Designing a minibinder against a DUF402 domain-containing protein

A tryptophan, with its broad double ring, sits on one strand of our target, a DUF402 domain-containing protein. We approach this site with a 68-residue minibinder.

Target sequence: MSVNSAEPPIEVDVILVKAGRTKIRYPAGLLHDDGTRLAVRAPWAGDGVRDFGFVRFEAGDVFTEYYWRDRWYSVKEVRTAAGVLKGWYCDITRPAVRTGTELVVEDLDLDLWRSADGADVRRLDEDEFAESGLTDRDPEAAAAAVAALEELERLARGDGFTGLLE

Starting binder: MSRMSIFIWLYYESQMEKVFNRVKNADYSDDDIKKRLRPALGIDEDEDEDEFDYYFRRLKEKLKKYRR

Computed backbone of the complex, before any changes:
Amino acid sequence: MSVNSAEPPIEVDVILVKAGRTKIRYPAGLLHDDGTRLAVRAPWAGDGVRDFGFVRFEAGDVFTEYYWRDRWYSVKEVRTAAGVLKGWYCDITRPAVRTGTELVVEDLDLDLWRSADGADVRRLDEDEFAESGLTDRDPEAAAAAVAALEELERLARGDGFTGLLE
Amino acid sequence: MSRMSIFIWLYYESQMEKVFNRVKNADYSDDDIKKRLRPALGIDEDEDEDEFDYYFRRLKEKLKKYRR
Repeated sequence: MSVNSAEPPIEVDVILVKAGRTKIRYPAGLLHDDGTRLAVRAPWAGDGVRDFGFVRFEAGDVFTEYYWRDRWYSVKEVRTAAGVLKGWYCDITRPAVRTGTELVVEDLDLDLWRSADGADVRRLDEDEFAESGLTDRDPEAAAAAVAALEELERLARGDGFTGLLE
Repeated sequence: MSRMSIFIWLYYESQMEKVFNRVKNADYSDDDIKKRLRPALGIDEDEDEDEFDYYFRRLKEKLKKYRR
């Protein structure tokens, strides 16, 4: 009886686009894709410590990243190498598009952090969004972005992301 | 005030380390190092140039320490 045969995980390239330009591209292991939501996992490739005050990233930290074809955000769950939850880093994005092994996500300059215990919830990068010009170029996208941040913040200040990430 | 997502900063850190490892054992000019670093970070001229300058200086400092 073969119960949990090991197969190589499917690798996708996550491609982050900002203002029409590819900003970063990195390999990640595909955990699942149900046609609406995708989840990938990648370790932080840095070899030291990066401390932002409210969160500290360390070598061996692992991101489990959730993307949706029908939502205007992504959520990155951050754990240490030992599995200790640090929190969730959320980006406001256009809905994700996967073609083969490429997963394209357009970043819209709004972000949110929620600490593991929910005590620290903070909006990030609002001045970049204001300076982007999106409201003039694509007012429907800008409205969707603002609404998406409001939804994430409501969840973050409430019961958190457990239901969203199940 | 953050000018880009923390995730992008983390990515830049890892990319600078890759460029360091590629150039650390040869005497590349500043221009040759920049030519490798700029595509690795994905930063075009006149866009996020402060971030590019920051990582270029960090990379140069790391090379000096390594070559000591």

Nothing here is measured: the structures are computed, and every effect on binding is a judgment drawn from how a model rates the interface. Each design mutates the template, the best binder so far, and is compared with it.

1. The starting binder has no reliably predicted placement on the target. What does I6→T, in its first helix, do? Prediction: it scores about the same. Neither isoleucine nor the smaller, polar threonine yields a trustworthy complex, so the template stays.

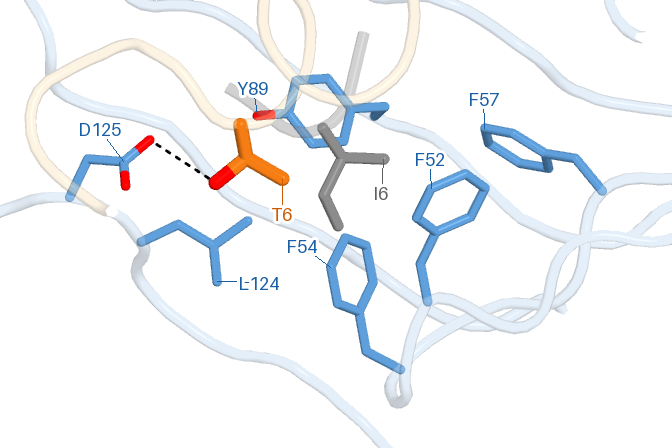
I6→T near target F52, F54, F57 and Y89, with the old side chain gray, the new one orange and target residues blue. Each close-up shows one of several predicted models, with close polar atoms joined by dashes; the discussion ignores those that don't recur across predictions.

2. How does W9→I, in the same helix, fare? Prediction: it ranks higher and becomes the template. The binder now takes a definite position, with I9 against target F52. A compact hydrophobic side chain may fit where the bulky indole does not.

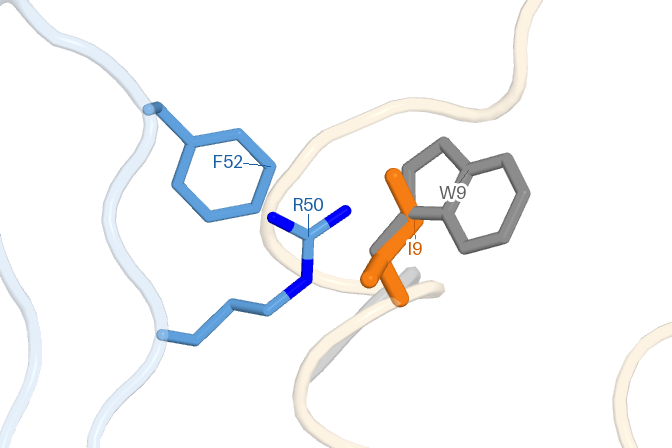
W9→I beside target R50 and F52.

3. What follows from S14→A, further along helix 1? Prediction: it scores above the template and is carried forward. Both residues rest on target A45. Alanine favors helices and lacks the hydroxyl, which plausibly suits this small nonpolar contact.

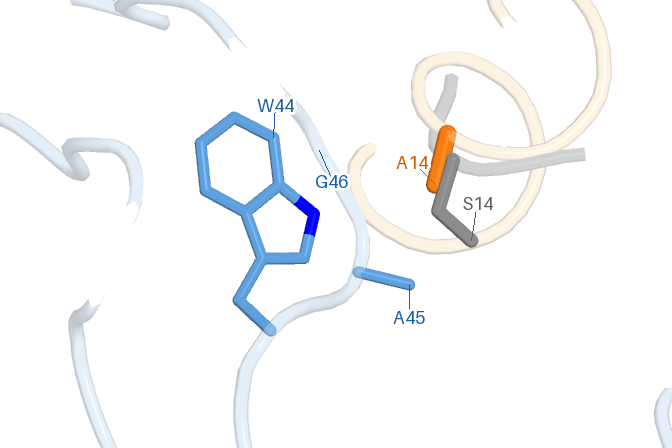
S14→A beside target W44, A45 and G46.

4. What about I8→Y, A14→G and D44→L together? Prediction: the design ranks lower and is dropped. Binder Y8 keeps isoleucine's contacts with target L16 and K23, adding I24 and a hydrogen bond to D107. But G14 only grazes target W44, A45 and G46, and glycine may loosen the helix. Binder loop position 44 has no lasting contact either way.

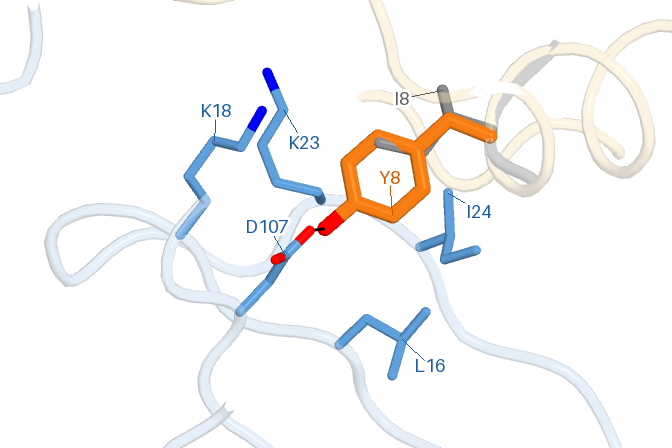
I8→Y among target L16, K23, I24 and D107.

5. Where do R3→L, E13→Q and D44→G leave us? Prediction: level with the template, which stays. Binder position 13 trades its salt bridge with target R50 for hydrogen bonds to R50 and the V49 backbone, plus packing on W44. Binder L3 leans on target E128 and makes a backbone hydrogen bond to K18. Gains and losses may cancel.

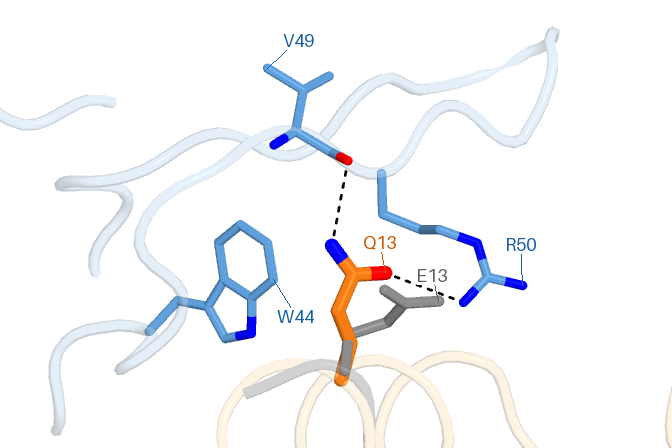
E13→Q beside target W44, V49 and R50.

6. How do R3→N, F7→H and E17→K compare? Prediction: they come out behind and are discarded. Binder F7 lies against target I24, Y26, F63, K76 and Y89; histidine gives up Y26 and F63 while hydrogen bonding to D91. Binder N3 bonds to target D127, and K17 removes a like-charge pairing with target D47. The lost hydrophobic packing may outweigh these polar gains, though no mutation is isolated.

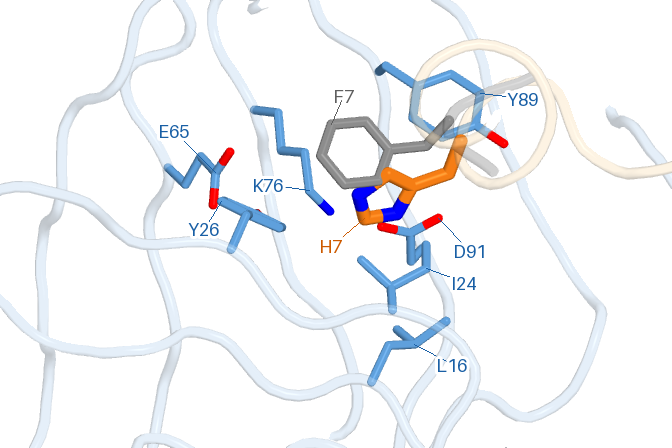
F7→H among target I24, Y26, K76, Y89 and D91.

7. What does A14→Q do alone? Prediction: it scores far below the template, so alanine stays. Glutamine still touches target A45 and adds a hydrogen bond to its backbone, but binder F7 loses target Y89. A long side chain here probably disturbs the seating of the helix.

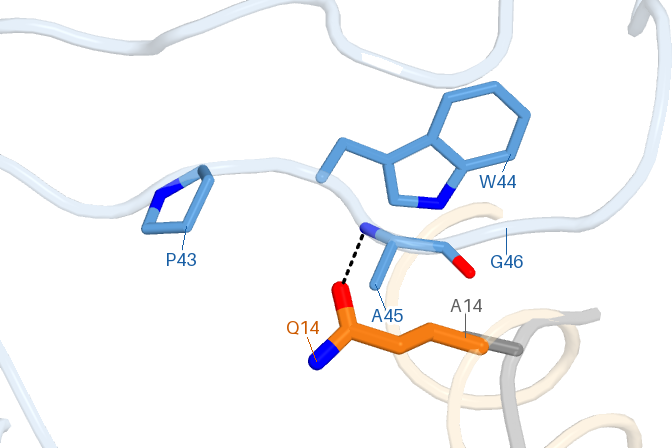
A14→Q beside target P43, W44, A45 and G46.

8. And I9→Y? Prediction: it ranks lower, and isoleucine is kept. Both pack against target F52, while elsewhere binder S5 gains hydrogen bonds and I8 loses target K23. Taken with the original tryptophan, this suggests that large aromatic rings suit position 9 poorly.

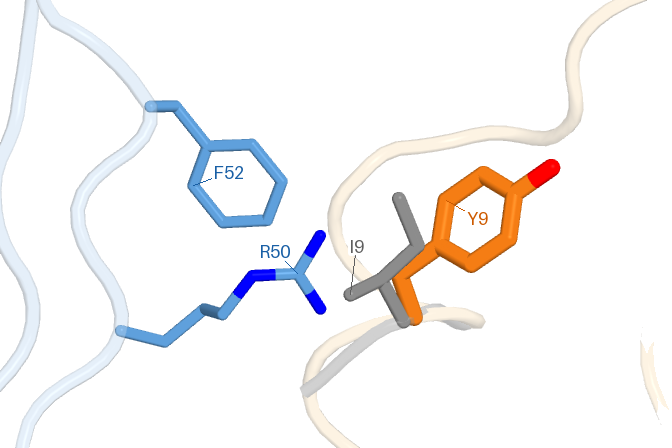
I9→Y next to target R50 and F52.

9. What comes of I8→L, L10→M and N21→Q? Prediction: the design ranks far lower and is set aside. In the template, L10 nestles against target W44, R50 and F57, I8 meets target L16 and K23, and N21 brushes target D47. The mutant can no longer be placed with confidence. Each mutation preserves chemical class, so shape may matter, but we cannot tell where.

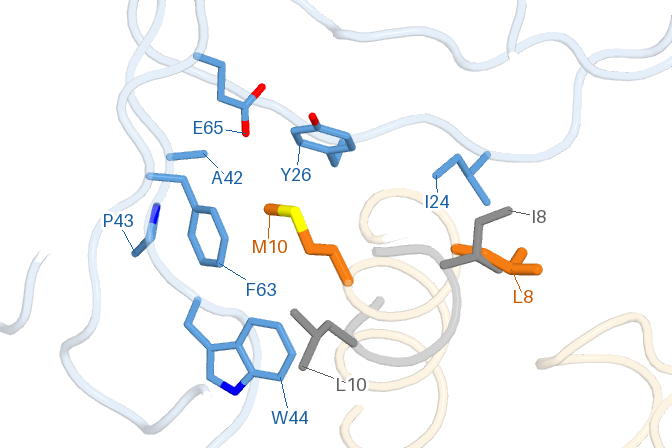
L10→M and I8→L with target I24, Y26, W44 and F63.

10. How does L63→I, in helix 3, score? Prediction: about even, leaving the template as it is. Neither isomer holds a contact with the target, which may be why.

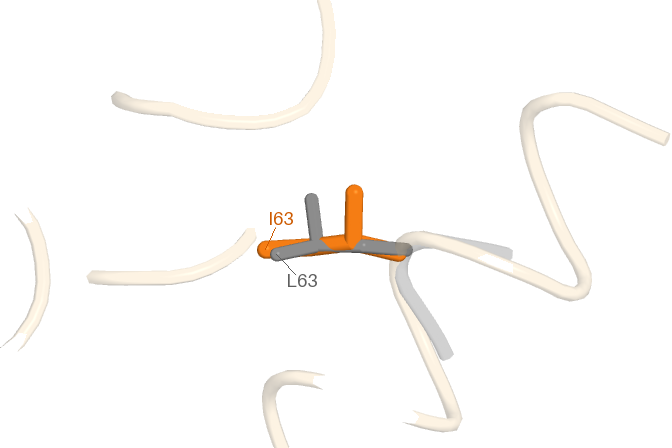
L63→I, with no target residue near enough to draw.

11. What of S2→A, in the opening loop? Prediction: the rank is essentially unchanged, and serine stays. With or without its hydroxyl, this residue makes no persistent contact with the target.

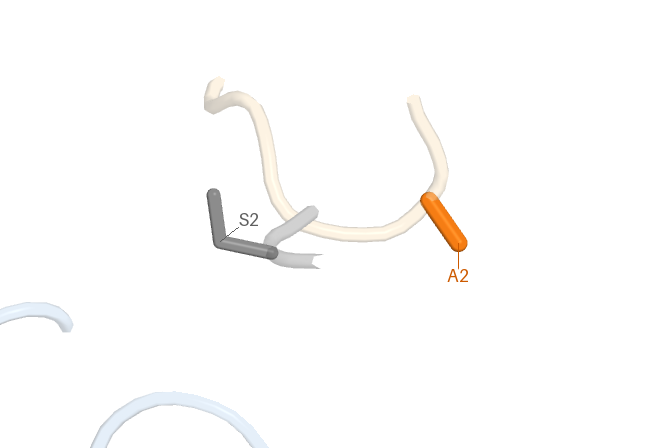
S2→A, with the old binder overlaid on the new pose and no target residue within drawing range.

12. What happens with I8→E? Prediction: it scores alongside the template and is not adopted. Packing on target L16 and K23 gives way to a salt bridge with K18 and contact with I24. This mix of lysines and hydrophobic residues apparently accepts either chemistry.

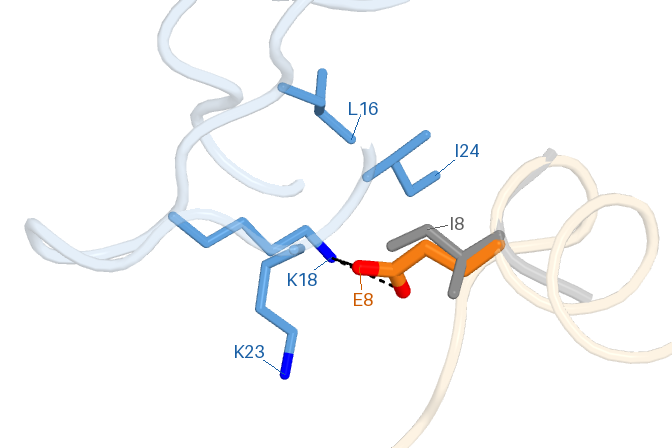
I8→E among target L16, K18, K23 and I24.

13. How do L10→K, Y11→A and D44→K fare? Prediction: they come out far behind and are dropped. The binder shifts, with K10 leaving target R50 and F57 and forming a salt bridge with E65. Binder A11 still touches target I24, but I6 loses target F54. A charge among aromatic rings is a likely cost, though removing the ring at binder position 11 may contribute.

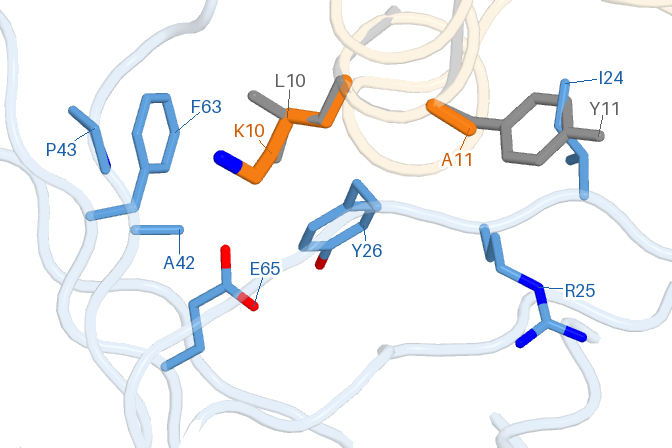
L10→K and Y11→A near target I24, Y26, F63 and E65, with the old binder overlaid on the new pose.

14. Where do Y11→F, E13→D and D44→E land? Prediction: above the template, which this design replaces. Binder F11 still packs against target I24, D13 keeps the salt bridge to target R50, and E44 remains unengaged. Binder D48 gains a salt bridge with target R21, while I6 loses a backbone hydrogen bond to target Y89. These contacts do not clearly explain the gain.

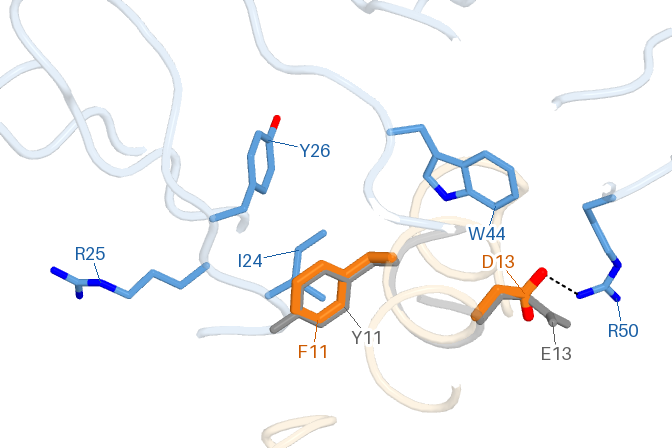
Y11→F and E13→D with target I24, R25, W44 and R50.

15. What about R3→K, D13→E and E17→L? Prediction: computed affinity is lower, so the template holds. Binder position 3 loses its salt bridge with target E131, and D48 loses its bridge with target R21. E13 still pairs with target R50, and L17 meets target G46 and D47 without charge repulsion. The lost ion pairs may account for the drop.

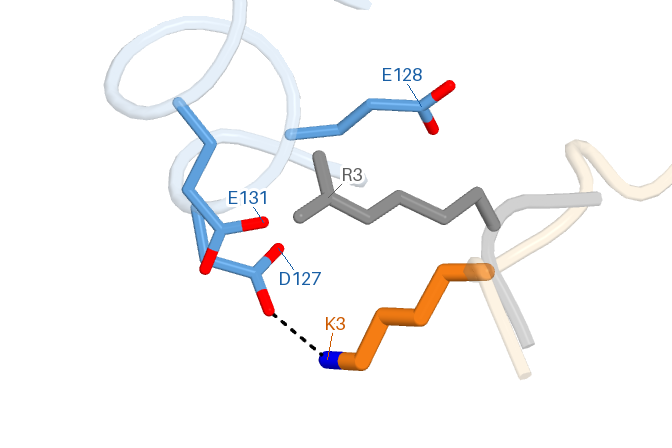
R3→K near target D127, E128 and E131.

16. What results from R3→K, F7→M and G42→L? Prediction: the design ranks higher, and all three are carried forward. Binder G42 scarcely reaches target K23, whereas leucine extends from that loop onto target T22 and I24. M7 keeps target F63, K76 and Y89 but releases I24 and Y26, and K3 again forfeits the bridge to target E131. The new loop packing is a plausible cause, but is never tested alone.

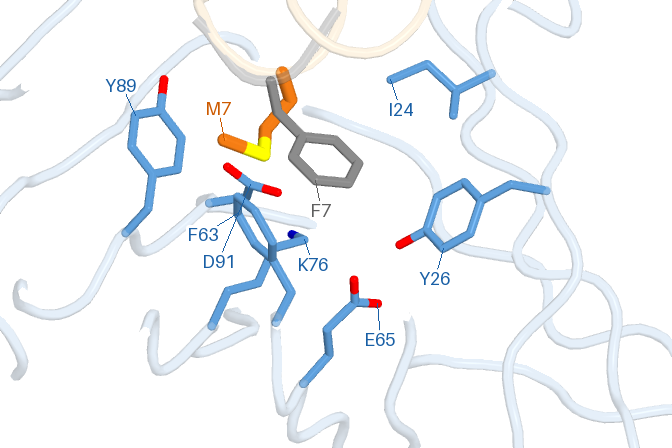
F7→M among target I24, Y26, F63, K76 and Y89.

17. How do Y12→R, E17→L and I43→M compare? Prediction: about equal, so the template stands. Binder Y12 skims target K23, and arginine puts a like charge beside it. L17 relieves the like-charge pairing with target D47, and position 43 stays out of steady contact. One repulsion may simply replace another.

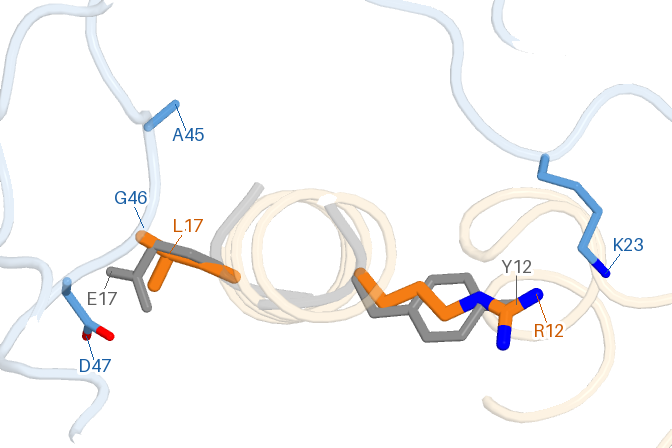
E17→L and Y12→R with target K23, G46 and D47.

The best binder is design 16, which ranks far above the start and has a confidently predicted interface. It carries R3→K, F7→M, W9→I, Y11→F, E13→D, S14→A, G42→L and D44→E.

Final sequence: MSKMSIMIILFYDAQMEKVFNRVKNADYSDDDIKKRLRPALLIEEDEDEDEFDYYFRRLKEKLKKYRR

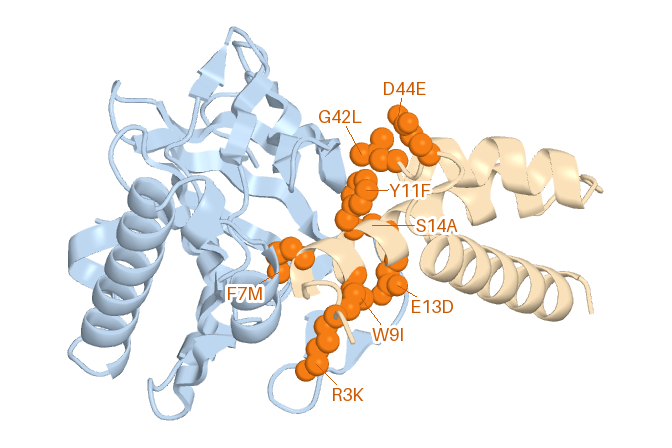
The final complex, with the target pale blue, the binder pale orange and side chains that differ from the start as orange spheres.

So what does this target want? The predictions favor a hydrophobic face on helix 1, with binder I6, M7, I9 and L10 covering target W44, F52, F54, F57, F63 and Y89. Single mutations give the firmest lessons: isoleucine over a large aromatic at binder position 9, and alanine over serine or glutamine at 14. Binder I8, F11 and L42 gather around target I24, although position 8 also tolerates glutamate. Around this core, salt bridges join binder D13, E47, D48 and K62 to target R50, R21, K23 and D47, respectively.

On the weaker evidence of combined mutations, the predictions argue against histidine at binder position 7, glycine at 14 and replacing L10. They give little reason to trade hydrophobic packing in the core for an extra hydrogen bond.